# Nanobody variants against an anti-sigma factor antagonist

The target is an anti-sigma factor antagonist from Amycolatopsis.

Target sequence: MNTPFPAVSVPAELTITTTDHEGARVLTPVGDLDAATAHVFAEALTDAVELGRPVVADLSRVEFLGCAGIRALFTAHDRAVSFTVVCDGARSLRRCLDVTGASAMVAVHPTLSRALAAAVAS

Starting nanobody, numbered sequentially along the chain: QVQLAESGGGLVQPGGSLRLSCSASGGDDDIFLMGWYRQAPGKQRELVASIYNPGSGRTNYADSVKGRFTISRDNVEKRVYLEMNNLKPEDTAVYYCNALTDYDQYWGQGTQVTVSS

Predicted complex (target, then binder):
Amino acid sequence: MNTPFPAVSVPAELTITTTDHEGARVLTPVGDLDAATAHVFAEALTDAVELGRPVVADLSRVEFLGCAGIRALFTAHDRAVSFTVVCDGARSLRRCLDVTGASAMVAVHPTLSRALAAAVAS
Amino acid sequence: QVQLAESGGGLVQPGGSLRLSCSASGGDDDIFLMGWYRQAPGKQRELVASIYNPGSGRTNYADSVKGRFTISRDNVEKRVYLEMNNLKPEDTAVYYCNALTDYDQYWGQGTQVTVSS
Repeated sequence: MNTPFPAVSVPAELTITTTDHEGARVLTPVGDLDAATAHVFAEALTDAVELGRPVVADLSRVEFLGCAGIRALFTAHDRAVSFTVVCDGARSLRRCLDVTGASAMVAVHPTLSRALAAAVAS
Repeated sequence: QVQLAESGGGLVQPGGSLRLSCSASGGDDDIFLMGWYRQAPGKQRELVASIYNPGSGRTNYADSVKGRFTISRDNVEKRVYLEMNNLKPEDTAVYYCNALTDYDQYWGQGTQVTVSS
């Protein structure tokens, strides 16, 4: 079922902050990663991956992760020199990564510091 | 809506081989990940193997099956295979085909694999 109120007020339910930490590019999406917004995330990941440096996707500010968002993670994993993901184990989002098999294929860490350490250790 | 149909299960002796097949039909959405899960009596469903459809076709395997099982795909027919060699009694389980699209996750009905002497 559609939820009309949020869709009316927001043209894109996603913003992405990009920062550099210790030689890695960190993307921090804020909002929903779903079929309507995942292309924004996928494009940002593509740009980051093309730099040839480690990439971290920090999902700490993601409210919803749908299958389209998971596709973006797999695409980045397949193309990046090094790719890690931040998702705290207590979040319901982590169960979504586990149930879909994403956490078996993509390196998921509970904190940004751990994800950065893993990404740059290559 | 995607529908998955498994085949190829059965009874086999330890050290034997089986080939599972799963066909995907229905739905308009691109499947980007297909795989096999299994569930033994009294245990949680676990990932066995998966294959990422676009690009290089990157695969992933559970440690317990590495070197013995091989996942492969036929994208023209939307079909995935699991070649299972050197089967052991602990491989006994219901094996489920799984597929992801941008919108949802789909499961087959399962096929029984029994490894018994």

Nothing here is measured in a lab: the structures are computed, and each effect is judged from the predicted interface.

## 1. p.Ser50Arg/p.Tyr52Thr

With p.Ser50Arg/p.Tyr52Thr, the binder is predicted to hold the target far less firmly. In the starting CDR2, Ser50 only grazes target Met105, while Tyr52 lies against target Phe74 and Asp78 and hydrogen-bonds to target Thr75. The variant has no reliable pose, so either the lost ring or the bulky arginine could be responsible. The starting design remains the running best.

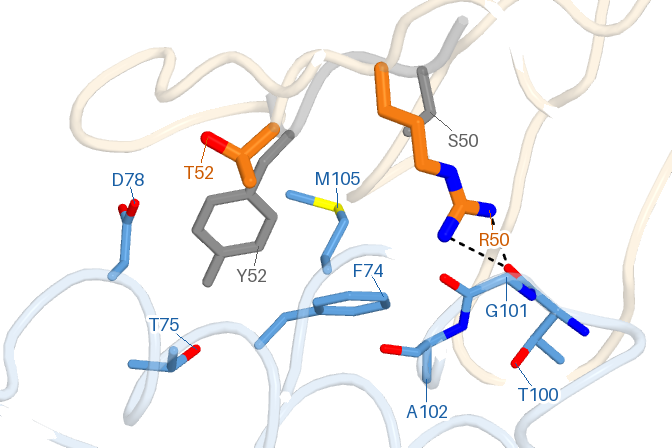
Binder p.Ser50Arg/p.Tyr52Thr near target Phe74, Thr75, Asp78 and Met105, with old side chains gray, new ones orange and target residues blue. Dashes in these pictures mark polar contacts in a single prediction; some don't hold up in repeat predictions, and the text doesn't count them.

## 2. p.Ser56Lys/p.Leu100Ile

Prediction // p.Ser56Lys/p.Leu100Ile // probably a worse binder. In CDR2, Ser56 hydrogen-bonds to target Asp78, whereas lysine finds no lasting partner despite its complementary charge. In CDR3, Ile100 keeps leucine's contact with target Thr100 and adds target Cys67. Extra packing does not guarantee a better design, and neither mutation is kept.

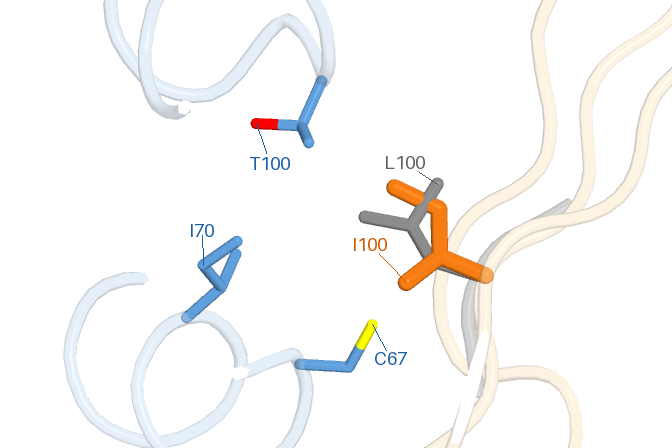
Binder p.Leu100Ile with target Cys67, Ile70 and Thr100.

## 3. p.Phe32Thr/p.Tyr52Gln

Against the target, the p.Phe32Thr/p.Tyr52Gln variant is predicted to perform far worse than the running best. Phe32 in CDR1 rests on target Cys67, Ile70, Arg71 and Phe74, sharing the last with binder Tyr52. The variant cannot be placed with confidence, plausibly because smaller polar side chains cannot cover this helical surface as the rings do.

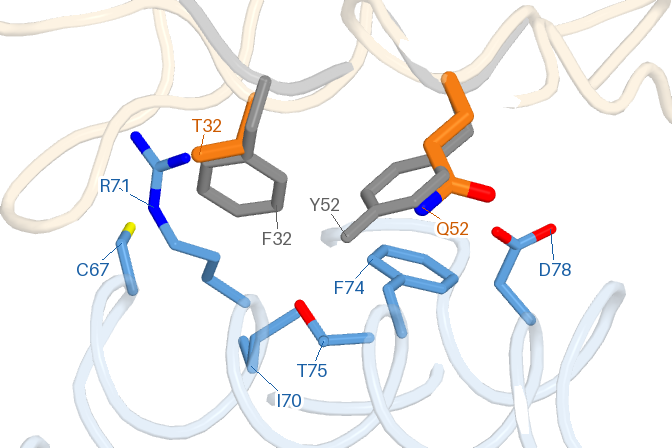
Binder p.Phe32Thr/p.Tyr52Gln, laid onto the earlier design's pose, with target Cys67, Ile70, Arg71, Phe74, Thr75 and Asp78.

## 4. p.Asp30Arg/p.Asp102Ser

With p.Asp30Arg/p.Asp102Ser, the modelled hold on the target is much weaker. Both binder aspartates engage target Arg71: Asp30 in CDR1 through its backbone, and Asp102 in CDR3 through packing and a salt bridge. Asp102 also bonds backbone to backbone with target Ala68. No dependable pose emerges, but removing negative charge and adding positive charge near an arginine is a likely cost.

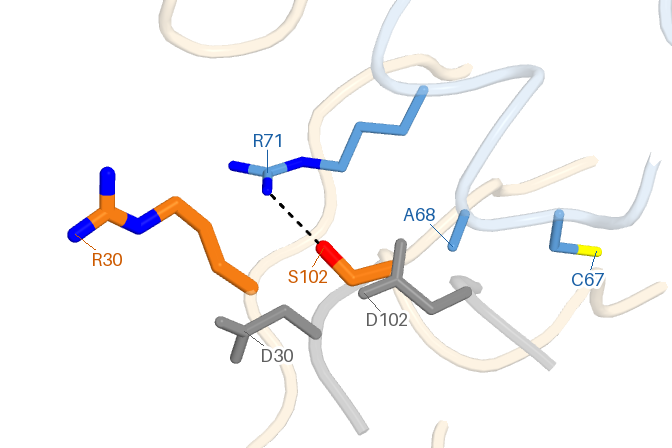
Binder p.Asp30Arg/p.Asp102Ser with target Cys67, Ala68 and Arg71.

## 5. p.Tyr52Phe/p.Leu100Met

Prediction // p.Tyr52Phe/p.Leu100Met // probably a better binder. Binder Phe52 gives up tyrosine's hydrogen bonds but sits against target Phe74 and Thr75, suggesting that the ring matters more than the hydroxyl. Binder Met100 keeps target Thr100 and extends to Cys67 and Ile70, a largely nonpolar patch that may suit its long, flexible chain. The backbone of binder Ser56 also gains a hydrogen bond to target Asp78. Neither mutation can be credited alone, and both enter the new running best.

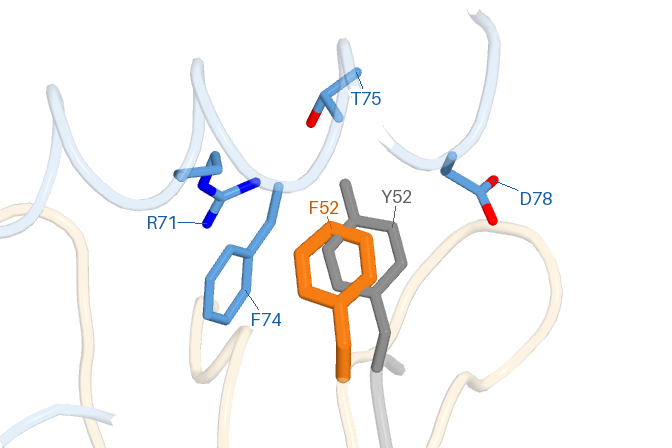
Binder p.Tyr52Phe with target Arg71, Phe74, Thr75 and Asp78.

## 6. p.Phe32Asp/p.Tyr103Ile

Against the target, p.Phe32Asp/p.Tyr103Ile is expected to perform far worse than the running best. Beforehand, binder Phe32 covers target Cys67, Ile70 and Arg71, and Tyr103 in CDR3 leans on Ala35 in a target loop. The variant's placement is uncertain. Burying a carboxylate where a ring sat is probably costly, even near an arginine, though losing the tyrosine may contribute.

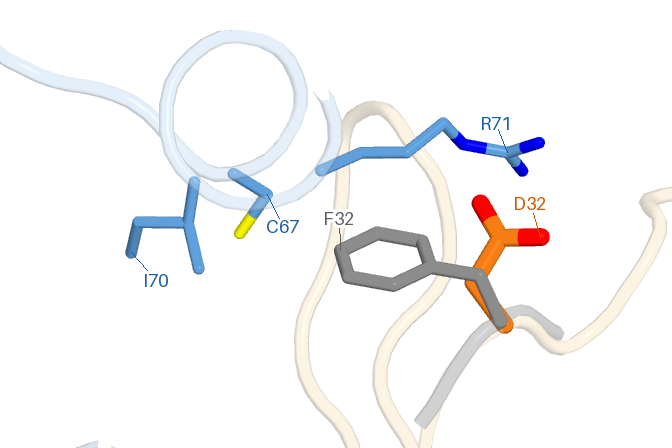
Binder p.Phe32Asp, superimposed on the earlier design's pose, with target Cys67, Ile70 and Arg71.

## 7. p.Leu33Val/p.Ser56Lys

With p.Leu33Val/p.Ser56Lys, the binder is predicted to hold the target less firmly. Val33 in CDR1 meets target Phe74 as leucine does. Binder Lys56 only brushes target Asp78, losing serine's hydrogen bonds, while binder Arg58 gains packing there. Lysine at 56 now appears in two poorer variants and may fit badly, but neither isolates it.

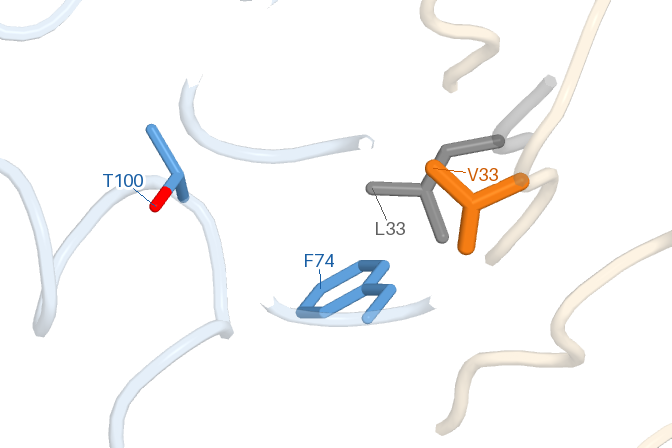
Binder p.Leu33Val with target Phe74 and Thr100.

## 8. p.Phe32Gly/p.Ser56Asn

Prediction // p.Phe32Gly/p.Ser56Asn // probably a much worse binder. Glycine leaves binder position 32 with no side chain to lay on target Cys67, Ile70 and Arg71, and asparagine replaces the serine bonded to target Asp78. There is no trustworthy pose to inspect. Every replacement of Phe32 so far accompanies a large loss, which points to the ring as an anchor.

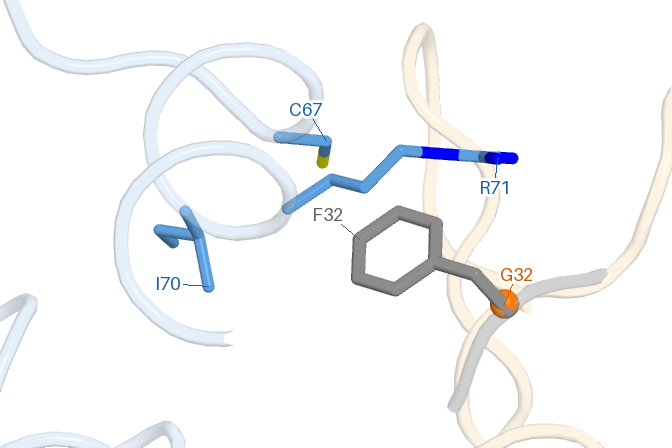
Binder p.Phe32Gly, overlaid on the earlier design's pose, with target Cys67, Ile70 and Arg71.

## 9. p.Phe52Ser/p.Arg58Asn

Against the target, p.Phe52Ser/p.Arg58Asn is computed to perform far worse than the running best. Binder Ser52 loses the ring's contacts with target Phe74 and Thr75. Also in CDR2, Arg58 lies along target His77 and forms a salt bridge with target Asp78, whereas Asn58 offers just a hydrogen bond to that aspartate. The backbone bond from binder Ser56 disappears too, suggesting that the whole loop sits more loosely.

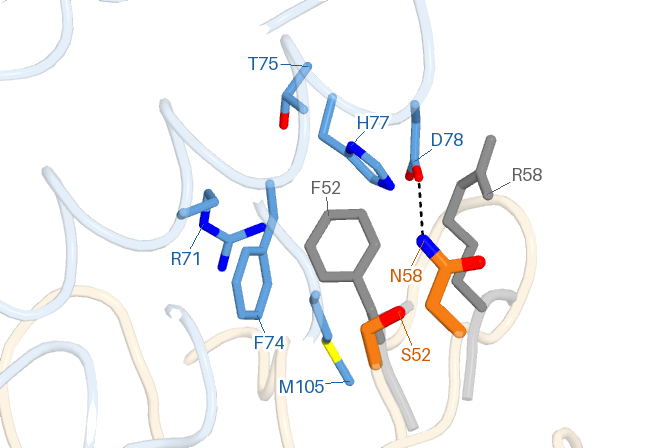
Binder p.Phe52Ser/p.Arg58Asn with target Phe74, Thr75, His77 and Asp78.

## 10. p.Leu33Asn/p.Gln105Met

With p.Leu33Asn/p.Gln105Met, the binder is predicted to hold the target more firmly. Binder Asn33, though polar, still rests against target Phe74. In CDR3, Gln105 only skims target Cys67, while its replacement, Met105, settles on target Thr100. Added nonpolar packing could explain the gain, but the two effects are not separated. Both mutations carry forward into the running best.

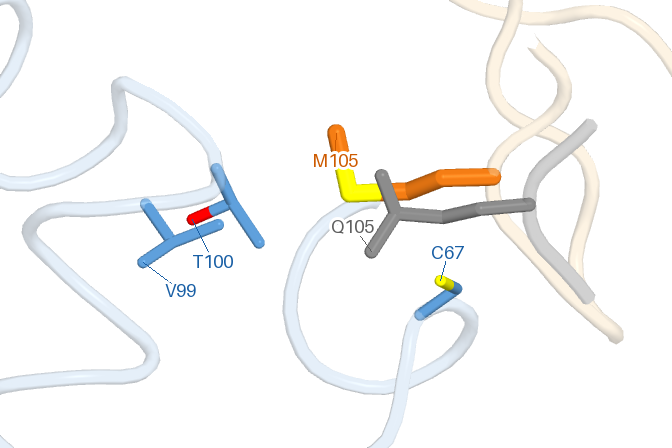
Binder p.Gln105Met with target Cys67, Val99 and Thr100.

## 11. p.Pro54Leu/p.Arg58Thr

Prediction // p.Pro54Leu/p.Arg58Thr // probably a neutral change. Leu54 in CDR2 reaches target Arg71, where proline has no consistent contact. Binder Thr58 drops the packing against target His77 and trades the salt bridge with target Asp78 for a hydrogen bond. A gain may offset a loss, or both may be small. The running best is unchanged.

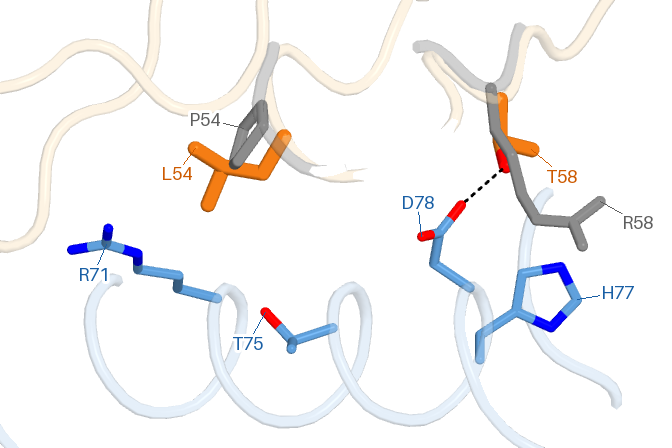
Binder p.Pro54Leu/p.Arg58Thr with target Arg71, Thr75, His77 and Asp78.

## 12. p.Met100Phe/p.Thr101Ser

Against the target, p.Met100Phe/p.Thr101Ser is predicted to fall far short of the running best. Binder Phe100 retains target Ile70 and Thr100 but loses Cys67, which binder residue 101 only grazes either way. Framework Tyr37 shifts its hydrogen bond from the backbone of target Gly101 to that of Val99, and binder Asp102 gains packing on target Arg71. A rigid ring may fit less well than methionine, but these modest changes do not explain so large a drop.

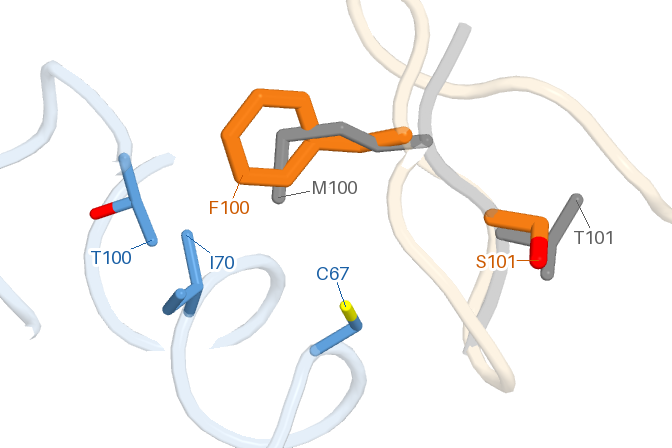
Binder p.Met100Phe/p.Thr101Ser with target Cys67, Ile70 and Thr100.

## 13. p.Ser56Gly/p.Asp102Arg

With p.Ser56Gly/p.Asp102Arg, the binder is expected to hold the target far less firmly. Binder Gly56 loses the hydrogen bonds to target Asp78. Binder Arg102 keeps its backbone bond and packing with target Ala68, but the salt bridge to target Arg71 is gone. Binder Phe32 and Met100 both lose target Ile70, and Met100 also loses target Cys67. The charge reversal may be unsettling the neighboring packing.

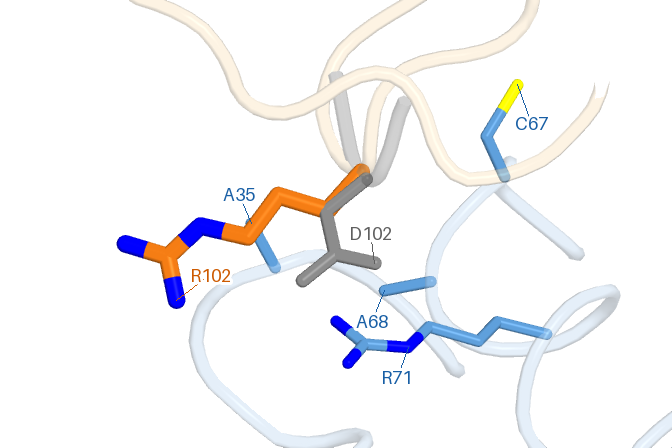
Binder p.Asp102Arg with target Ala35, Cys67, Ala68 and Arg71.

## 14. p.Phe52Val/p.Asp102Phe

Prediction // p.Phe52Val/p.Asp102Phe // probably a much worse binder. The mutations remove both the CDR2 ring lying on target Phe74, Thr75 and Asp78 and the CDR3 charge paired with target Arg71. The variant finds no convincing pose, and either loss could account for that.

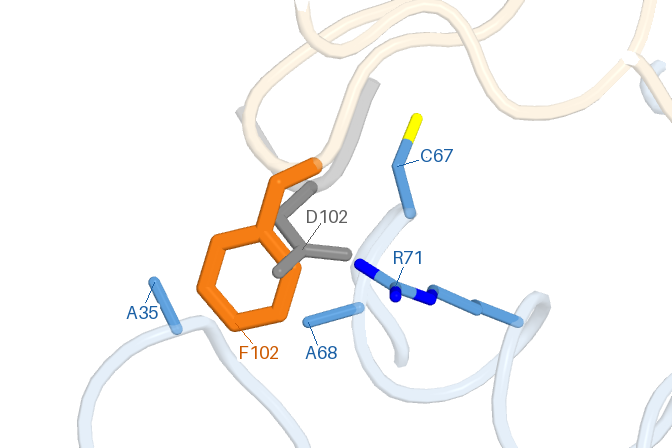
Binder p.Asp102Phe with target Ala35, Cys67, Ala68 and Arg71.

## 15. p.Ser56Gly/p.Asp104Gly

Against the target, p.Ser56Gly/p.Asp104Gly is predicted to perform on par with the running best, which stays in place. Binder Gly56 again gives up target Asp78, CDR3 residue 104 stays at the fringe of target Cys67, and binder Met100 slips off that cysteine. Serine's hydrogen bonds therefore look dispensable, which suggests that p.Asp102Arg drives the loss in variant 13.

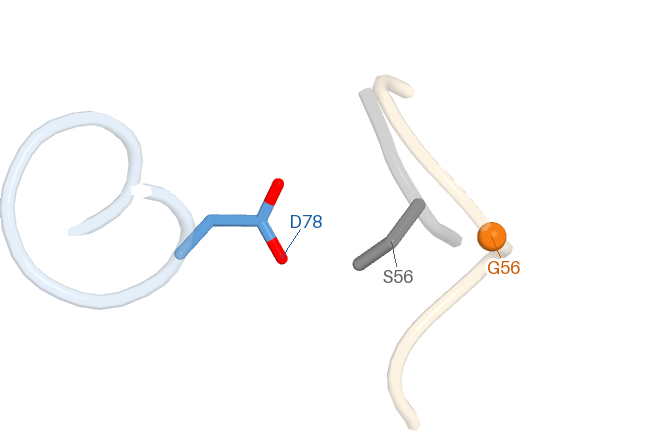
Binder p.Ser56Gly with target Asp78.

## 16. p.Phe52Glu/p.Tyr103Lys

With p.Phe52Glu/p.Tyr103Lys, the computed hold on the target is much weaker. Binder Glu52 replaces ring packing with a negative charge close to target Asp78, where repulsion is likely. Binder Lys103 loses tyrosine's contact with target Ala35 and merely brushes target Cys67. Binder Ser56 lets go of target Asp78 and binder Phe32 of target Ile70, although framework Tyr37 gains contact with target Thr100.

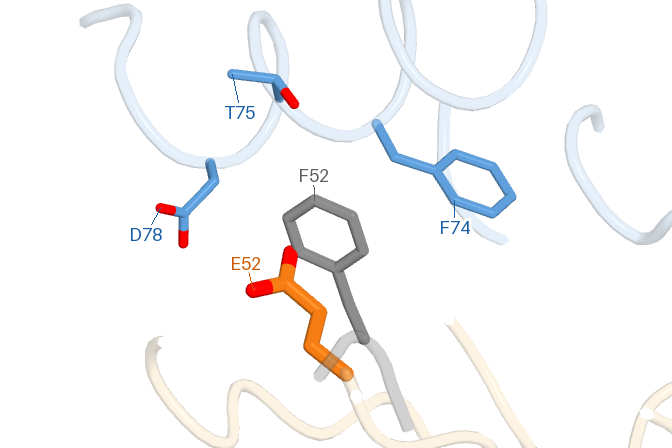
Binder p.Phe52Glu with target Phe74, Thr75 and Asp78.

## Final design

The overall best is variant 10, which carries p.Leu33Asn/p.Tyr52Phe/p.Leu100Met/p.Gln105Met. It is predicted to bind far better than the starting design, and its interface is modelled with confidence.

Final sequence: QVQLAESGGGLVQPGGSLRLSCSASGGDDDIFNMGWYRQAPGKQRELVASIFNPGSGRTNYADSVKGRFTISRDNVEKRVYLEMNNLKPEDTAVYYCNAMTDYDMYWGQGTQVTVSS

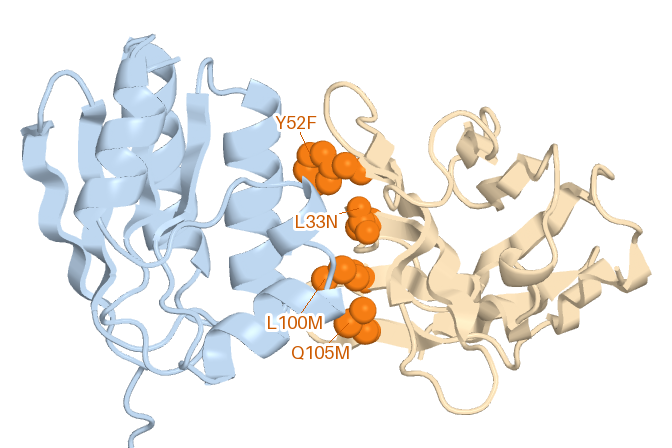
The whole final complex, with the target pale blue, the binder pale orange and the side chains that differ from the start as orange spheres.

## What this target wants from a binder

The predictions favor aromatic cover for the target's helical surface from Cys67 to Asp78. Binder Phe32 spans target Cys67, Ile70, Arg71 and Phe74, and binder Phe52 continues over target Phe74, Thr75 and Asp78 without needing a hydroxyl. Flexible nonpolar side chains appear to suit the area around target Thr100, where binder Met100 and Met105 sit, though each arrives with a partner mutation.

Charge seems to matter most at binder position 102, where aspartate pairs with target Arg71 and its backbone bonds to target Ala68. Binder Ser56 and Arg58 engage target Asp78 but look more adaptable, since each is replaced in a neutral variant. The remaining contacts pair binder Asn33 with target Phe74, binder Tyr103 with target Ala35, framework Tyr37 with the backbone of target Val99, and framework Asn60 with target Ala104 and Met105.

On the binder, the predictions disfavor small or polar replacements for the rings at 32 and 52, especially acids, and loss of the negative charge at 102. Lysine at 56 and phenylalanine at 100 also appear only in poorer variants. Because every variant changes two residues, these preferences are inferences from paired mutations.